# Fitting an antibody to a THAP4-like beta-barrel protein

The starting design was an antibody Fv modelled against a THAP4-like heme-binding beta-barrel domain-containing protein from Pentapetalae, possibly just one domain of it. Its heavy chain sat mainly against a short helical stretch, while its light chain reached across the strands. All structures and effects here are computational: predictions decided each outcome, with no assay involved.

Target: MEDVTATASPDIPMHPAIAPISYLLGTWKGQGEGGFPTINSFSYVEHLNFSHSGKPFIAYTQKTWKLNSGEPMHAESGFWRPKPDGSIEVVISQSTGLVEVQSF

Starting design: VH: QVQLVQSGAEVKKPGASVKVSCKASGYTITSYGLSWVRQAPGQGLEWMGWIYPKSGYTSYNQKLQGRVTMTTDTSTSTAYMELRSLRSDDTAVYYCARTSPSGKGDDSYWGQGTLVTVSS VL: DIVMTQSPDSLAVSLGERATINCKSSQSSLLERLLKLLLTWYQQKPGQPPKLLIYWAYFRASGVPDRFSGSGSGTDFTLTISSLQAEDVAVYYCQSFYFPPGTFGQGTKLEIK

Here is the predicted structure of the unmutated complex.
């Protein structure tokens, strides 16, 4: 597992098609509790990264770990793809082998 | 430290326009989107719109479409919200906010608020 | 067009007791786990701007006491204060950053009983 950190990179112009969802861009790090309010609750860390390369989509990764042990839990990656009709298609591959295509 | 400092209170008549400024410091304004949110006296929060300063892309609450313009001046690290054709029900405190968590944390940052009073 | 509906509109809870505030999104989405990325809780005290409490439905913001927690299932999200303290008197808002971004719930006023 890697920590996604800010690095110096070229200033790549954003494709106009991703502008409506560009508020997602960046690295998002957080800590939460799963299973709450049950007696089986646990704490975890989640890292998300949304990035672009100037093409008409946003690249997306998500990783989670248990807080105390650092045990990996869930990981997925994919693309958020604006469509000409204004909808957003999300194509995701999960570490479990599941593939999802959603549109909204 | 991240800080959003807004322009001072304004009193306007119906039909006039107001332009509220929001000076960002402690971060690069082109790195994050900014929201504008207003709150009428005794009422809840109302999202007005959002701007991504790097591209100039804006998205506005449909209720306000046609009356609001959000801009940025990256050379002064300042965002602006202009609301035109003011009505008495536009009386509110107007906030600018960087409401998305940063890459280093989970915080959001809000300006101190700007009271705009529209008296008829 | 997303509507965020909070319940109750107001709530009175004794010091030290549990307070529960609900927020329901009108968005019917098959992407439930992505909805959490868009769900945020704020606390607002009189005369102050809102303060971030919970982001991504579950995560406490920096400096928020551990008595505050968020949970959710489907389009239903909950803010819980496990042991109410006097300084928790405020109005609480949920917000969705769904498309278009930035829809707030109507708010829930929390008072000491």
């Amino acid at each position: 597992m890697e920590d996604v950190t800010a690095t110096a990179s070229p200033d790549i112009p954003m494709h106009p098609a991703i502008a409506p969802i560009s508020y997602l861009l960046g690295t998002w790090k957080g800590q939460g509790e799963g299973g709450f309010p049950t007696i089986n609750s646990f704490s975890y860390v989640e890292h998300l990264n949304f990035s672009h390369s100037g093409k008409p989509f946003i690249a997306y990764t998500q990783k989670t770990w248990k807080l105390n042990s650092g045990e990996p839990m869930h990981a997925e990656s994919g693309f958020w793809r604006p469509k000409p009709d204004g909808s957003i298609e999300v194509v995701i591959s999960q570490s479990t082998g599941l593939v999802e295509v959603q549109s909204f | 430290q991240v800080q959003l400092v807004q322009s001072g209170a304004e009193v306007k008549k119906p039909g006039a326009s107001v332009k509220v400024s929001c000076k960002a410091s402690g971060y690069t304004i082109t790195s994050y989107g900014l929201s504008w949110v207003r709150q009428a006296p005794g009422q809840g929060l109302e999202w007005m719109g959002w701007i991504y300063p790097k591209s100039g892309y804006t998205s506005y609450n449909q209720k306000l479409q046609g009356r609001v313009t959000m801009t940025t001046d990256t050379s002064t690290s300042t965002a602006y919200m202009e609301l035109r054709s003011l009505r008495s029900d536009d009386t509110a405190v107007y906030y600018c906010a960087r409401t998305s968590p940063s890459g280093k944390g989970d915080d959001s940052y809000w300006g101190q608020g700007t009271l705009v009073t529209v008296s008829s | 067009d997303i509507v965020m509906t909070q319940s109750p509109d107001s709530l009175a809870v004794s010091l030290g007791e549990r307070a529960t505030i609900n927020c329901k999104s009108s968005q019917s989405s098959l992407l439930e786990r992505l909805l959490k990325l868009l769900l945020t809780w704020y606390q607002q005290k009189p005369g102050q701007p809102p303060k971030l409490l919970i982001y991504w439905a579950y995560f406490r913001a920096s400096g928020v006491p551990d008595r505050f927690s968020g949970s959710g299932s489907g389009t239903d999200f909950t803010l819980t204060i496990s042991s109410l303290q006097a300084e928790d008197v405020a109005v609480y808002y949920c917000q969705s950053f769904y498309f278009p971004p930035g829809t707030f719930g109507q708010g829930t006023k929390l008072e000491i009983k």

Numbering runs sequentially along each chain. Heavy CDR-H2 covered target M14, A19, P20, S22 and Y23. Leucines in light CDR-L1 lay against hydrophobic target residues, including L48, W80 and F104, while light R33 and K36 formed salt bridges with target glutamates. Light CDR-L2 followed the target strand from W28 to G32.

## The helix and the acidic patch

The first variant, heavy G33->F, put an aromatic ring in CDR-H1, where glycine had made no steady contact. Predicted affinity stayed about the same, and the substitution was not kept. The ring met target Y23 and the pose shifted, bringing heavy S102 onto target W28 and light F99 onto target L24, while light L31 left target Q102. These gains and losses may have cancelled.

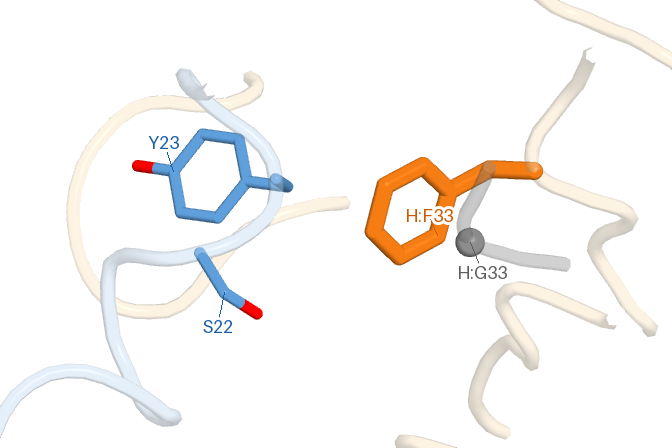
Heavy G33->F beside target S22 and Y23, with the old residue in gray, the new one in orange and target residues in blue. Here and below, any dashes link polar atoms that lie close in one sampled model; the text counts only contacts that most of the models share.

Light L38->T replaced a CDR-L1 leucine that only grazed target Y23 and L24. The predicted effect was neutral, so the starting design stayed. Threonine still brushed Y23, and light L34 and L37 picked up target F104 and W80, respectively. In this pose, the leucine's extra bulk apparently contributed little.

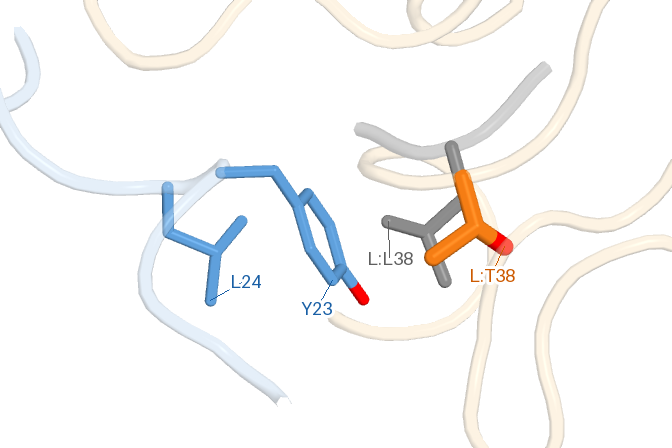
Light L38->T with target Y23 and L24.

Light R33->E reversed the charge of a CDR-L1 residue that lay against target E76 and formed salt bridges with both E76 and E100. Predicted binding was weaker, and arginine was retained. The variant could not be placed on the target with confidence, but a carboxylate facing those glutamates would likely turn attraction into repulsion.

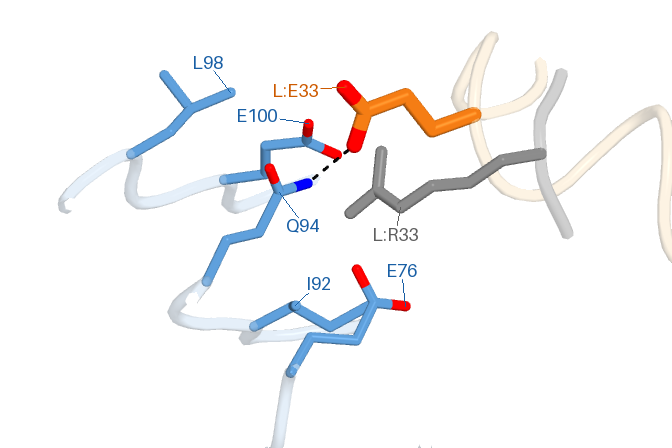
Light R33->E with target E76, I92, Q94, L98 and E100.

## The edges of the footprint

Heavy Y52->F removed the hydroxyl from a CDR-H2 tyrosine resting on target M14. Predicted affinity held level, and the variant was set aside. Phenylalanine made the same contact, suggesting that the hydroxyl was dispensable.

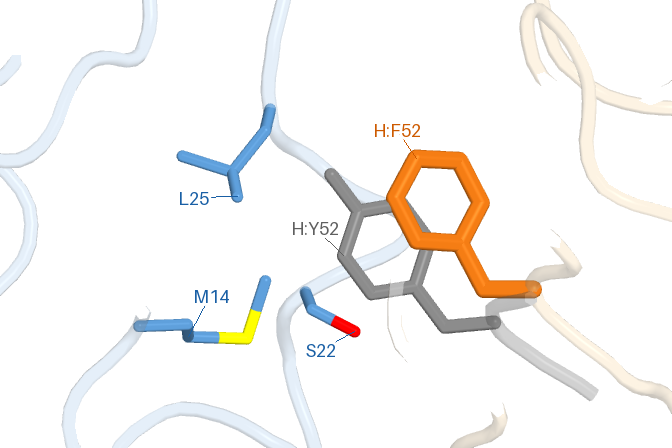
Heavy Y52->F near target M14, S22 and L25.

Light Y55->N changed a framework residue beside CDR-L2 that skimmed target K29, G30 and Q31. This left predicted binding much as it was, and tyrosine stayed. Asparagine made only glancing contact with target W28. Elsewhere, light L30 reached target F104, and light Y58 met target G32 and hydrogen-bonded to E46, so added contacts alone did not ensure a gain.

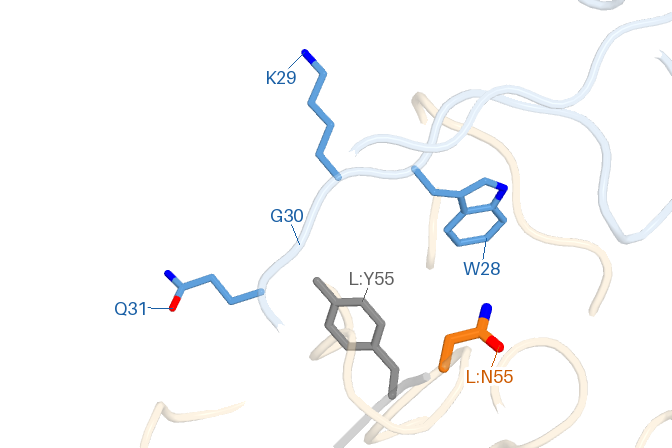
Light Y55->N along target W28, K29, G30 and Q31.

Light L37->T + light F99->N made two hydrophobic positions polar. The CDR-L1 leucine had leaned on target L48, while the CDR-L3 phenylalanine lightly touched target P20 and Y23. The pair made no appreciable difference to predicted affinity, and neither was carried forward. Threonine only brushed target W28 and L48, while the backbone of light N99 hydrogen-bonded to target Y23, perhaps offsetting the looser packing.

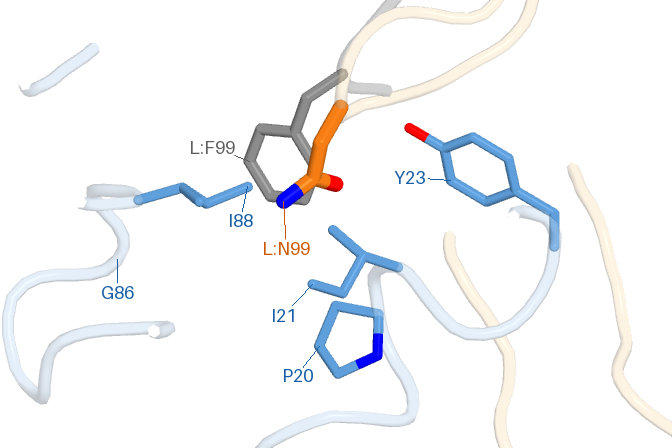
Light F99->N among target P20, I21, Y23, G86 and I88.

## Around target A19 and Y23

Heavy G33->F + heavy S55->I revisited the glycine that lacked a steady partner and also replaced a CDR-H2 serine at the fringe of target M14. Predicted affinity rose, making this the best design so far. In a shifted pose, phenylalanine sat on target Y23 and isoleucine on target A19, and heavy P101 took over from light P101 against Y23. Since the phenylalanine alone had been neutral, the isoleucine seems to have mattered, either by itself or by helping the ring cover the helix.

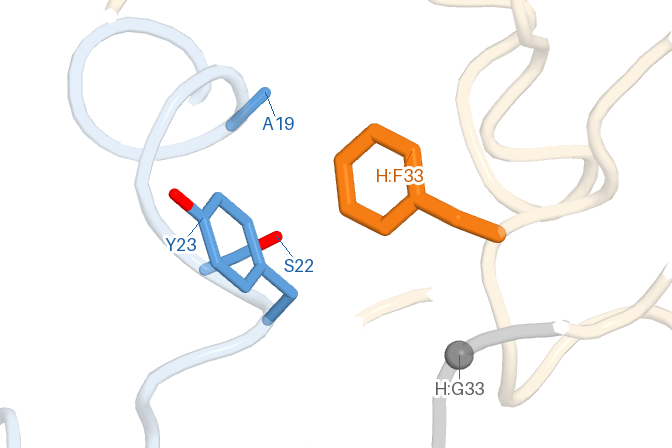
Heavy G33->F with target A19, S22 and Y23.

On that new background came heavy Y57->L + light L38->K. The CDR-H2 tyrosine had covered target A19 and P20, and the light-chain leucine had grazed target Y23 and L24. Predicted binding was far weaker, and the pair was dropped. No reliable pose emerged. Losing the ring over proline or putting a charge near hydrophobic residues could each have been costly, but this variant could not separate them.

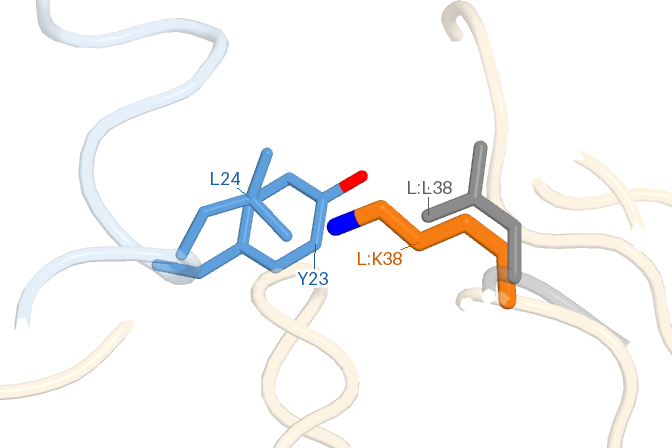
Light L38->K near target Y23 and L24, with the variant laid onto the earlier design's pose.

Heavy Y57->I + light F99->M replaced the same tyrosine over target A19 and P20, along with a phenylalanine that by now nestled against target I21, Y23 and F104. The predicted effect was strongly negative, and both aromatics stayed. Again the pose was uncertain. Both variants lacking heavy Y57 fared badly, which suggests that its ring mattered, although each carried a second substitution.

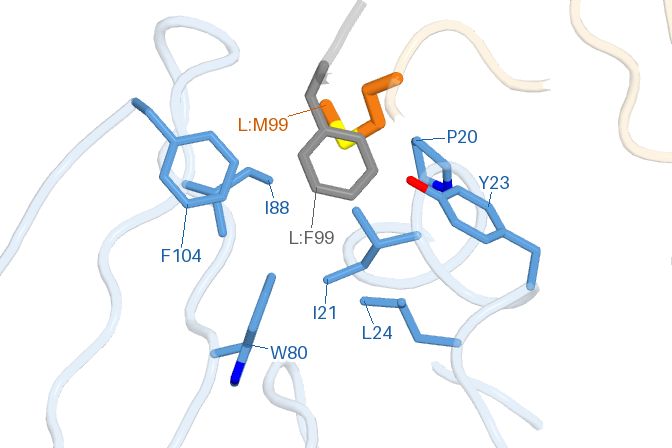
Light F99->M with nearby target residues, including I21, Y23, W80 and F104.

## The strand at G30 and the heavy-chain loops

Light F59->N exchanged a CDR-L2 ring lying on target G30 for a small amide. Predicted binding was stronger, and the substitution joined the best design so far. Asparagine kept the G30 contact and hydrogen-bonded to the backbone of target Q31, while light W56 also settled onto G30. Glycines leave a strand's backbone accessible, which probably suited a short polar partner.

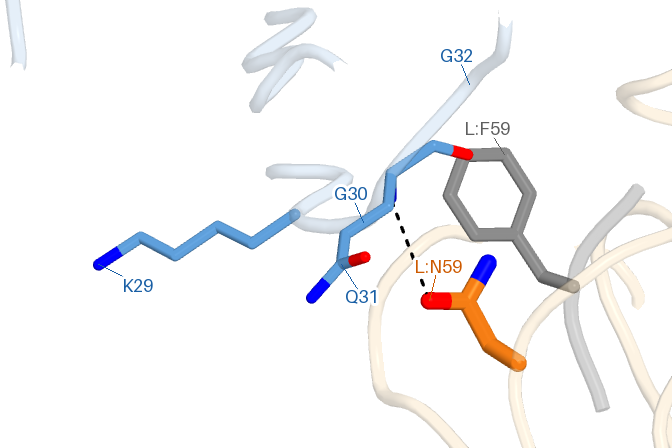
Light F59->N beside target K29, G30, Q31 and G32.

Heavy Y52->N removed the ring that rested on target M14. Predicted affinity was essentially unchanged, so tyrosine remained. Asparagine hydrogen-bonded to target S22 instead, and the backbone of light L31 gained a hydrogen bond to target Q102. Polar contacts may have compensated for the lost packing.

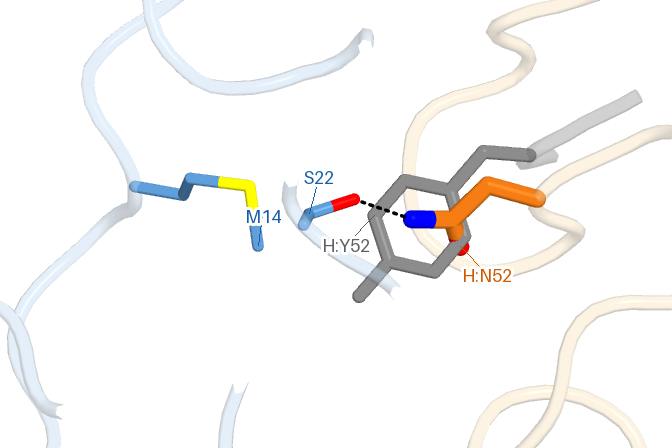
Heavy Y52->N with target M14 and S22.

Heavy I55->N + light N59->I swapped residue types between two sites: the isoleucine on target A19, and the asparagine that met target G30 and the Q31 backbone. Predicted affinity fell sharply, and the swap was discarded. Heavy N55 scarcely reached A19, and light I59 only skimmed the strand, its side chain unable to hydrogen-bond. Each site plausibly lost the chemistry that suited it, though their shares of the loss are unknown.

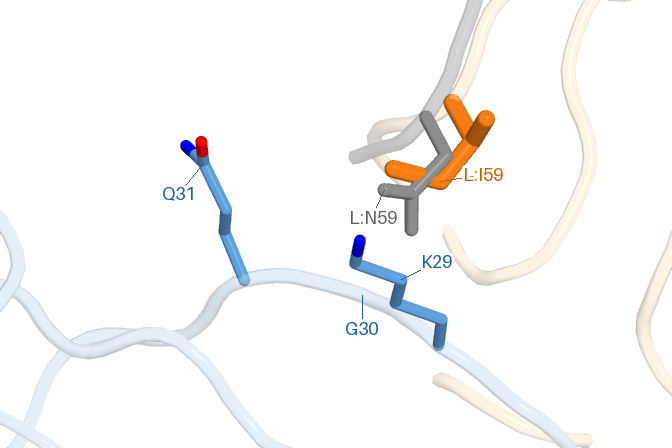
Light N59->I along target K29, G30 and Q31.

Heavy F33->M put a flexible side chain in place of the ring on target Y23. The predicted effect was negative, and phenylalanine was kept. Methionine made only faint contact with target A19 and S22, and heavy I55 lost its hold on A19. New contacts from light L37 to target L24 and light F97 to target Y23 did not make up for this. Although neutral when first added alone, the ring now appeared to support the neighbouring isoleucine's packing.

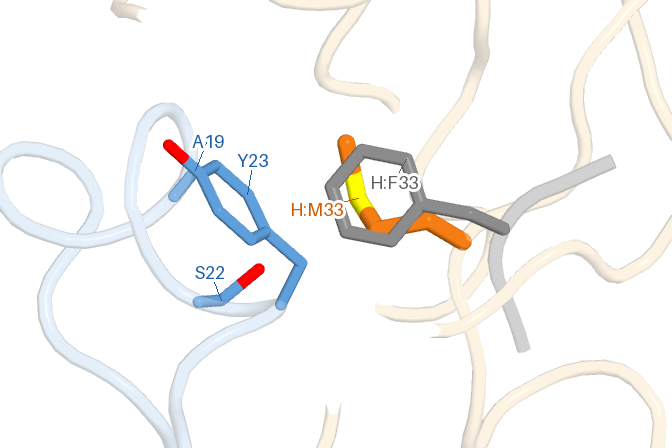
Heavy F33->M near target A19, S22 and Y23.

## CDR-L1 and its neighbours

Heavy Y52->T + light L30->R altered the tyrosine on target M14 and a CDR-L1 leucine just within reach of target Q102. Predicted affinity fell, and neither substitution was kept. Threonine only grazed target S22, while arginine lay against Q102. Unlike phenylalanine or asparagine at heavy position 52, threonine offered neither packing nor a hydrogen bond. That might explain the loss, but the arginine could also have been responsible.

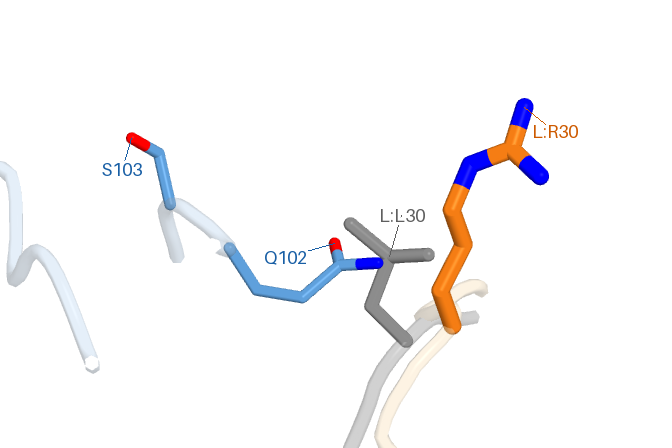
Light L30->R with target Q102 and S103.

Light L38->T was then tried on the best design so far, where the leucine rested against target Y23. Predicted binding was much stronger, and the substitution was kept. Threonine held the Y23 contact, light R33 gained packing against target I92, and light F99 moved from target I21 to P20, while light K36 lost a hydrogen bond to target Y44. These contacts do not readily explain so large a gain. The same substitution had been neutral in the starting design, so the smaller side chain may have helped only after the surroundings of Y23 had changed.

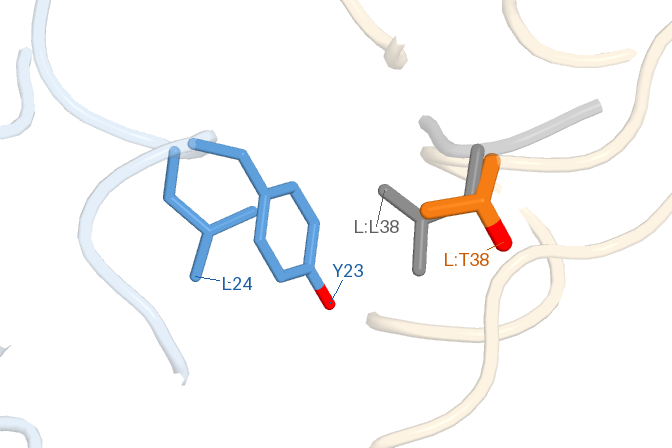
Light L38->T beside target Y23 and L24.

## The whole interface

The best design overall carried heavy G33->F + heavy S55->I + light L38->T + light F59->N. Its predicted binding was far stronger than that of the starting design, and its interface was modelled with confidence.

Final design: VH: QVQLVQSGAEVKKPGASVKVSCKASGYTITSYFLSWVRQAPGQGLEWMGWIYPKIGYTSYNQKLQGRVTMTTDTSTSTAYMELRSLRSDDTAVYYCARTSPSGKGDDSYWGQGTLVTVSS VL: DIVMTQSPDSLAVSLGERATINCKSSQSSLLERLLKLTLTWYQQKPGQPPKLLIYWAYNRASGVPDRFSGSGSGTDFTLTISSLQAEDVAVYYCQSFYFPPGTFGQGTKLEIK

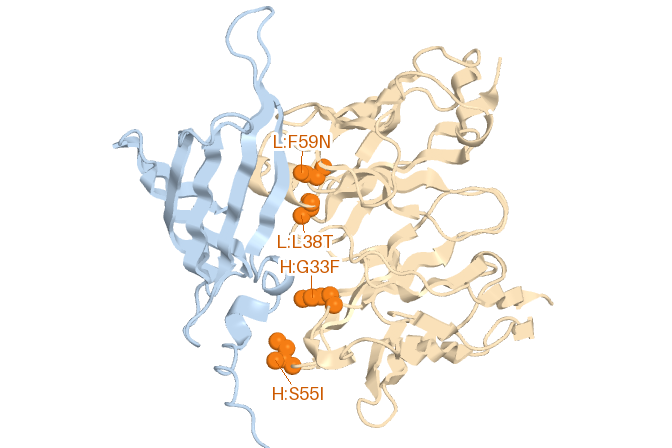
The final complex, with the target in pale blue, the binder in pale orange and side chains that differ from the start as orange spheres.

Over the target's helix, the predictions favor hydrophobic cover: an aromatic ring at heavy 33 against target Y23, together with isoleucine at heavy 55 and tyrosine at heavy 57 over target A19 and P20. Along the glycine-rich strand, they favor asparagine at light 59, bonding to the target backbone beside the broad contact of light W56. With those in place, threonine is preferred to leucine at light 38.

On the strands, the favored design keeps light L31, L34 and L37 against the hydrophobic surface around target L48, W80 and F104. It also keeps positive charges at light 33, facing target E76 and E100, and at light 36, facing target E46. Heavy 52 is more tolerant, accepting tyrosine, phenylalanine or asparagine.

The predictions argue against an acidic residue at light 33 and methionine at heavy 33. Less certainly, because the evidence came from pairs, they discourage replacing heavy Y57 with an aliphatic residue, putting lysine at light 38, or reversing the hydrophobic and polar roles of heavy 55 and light 59.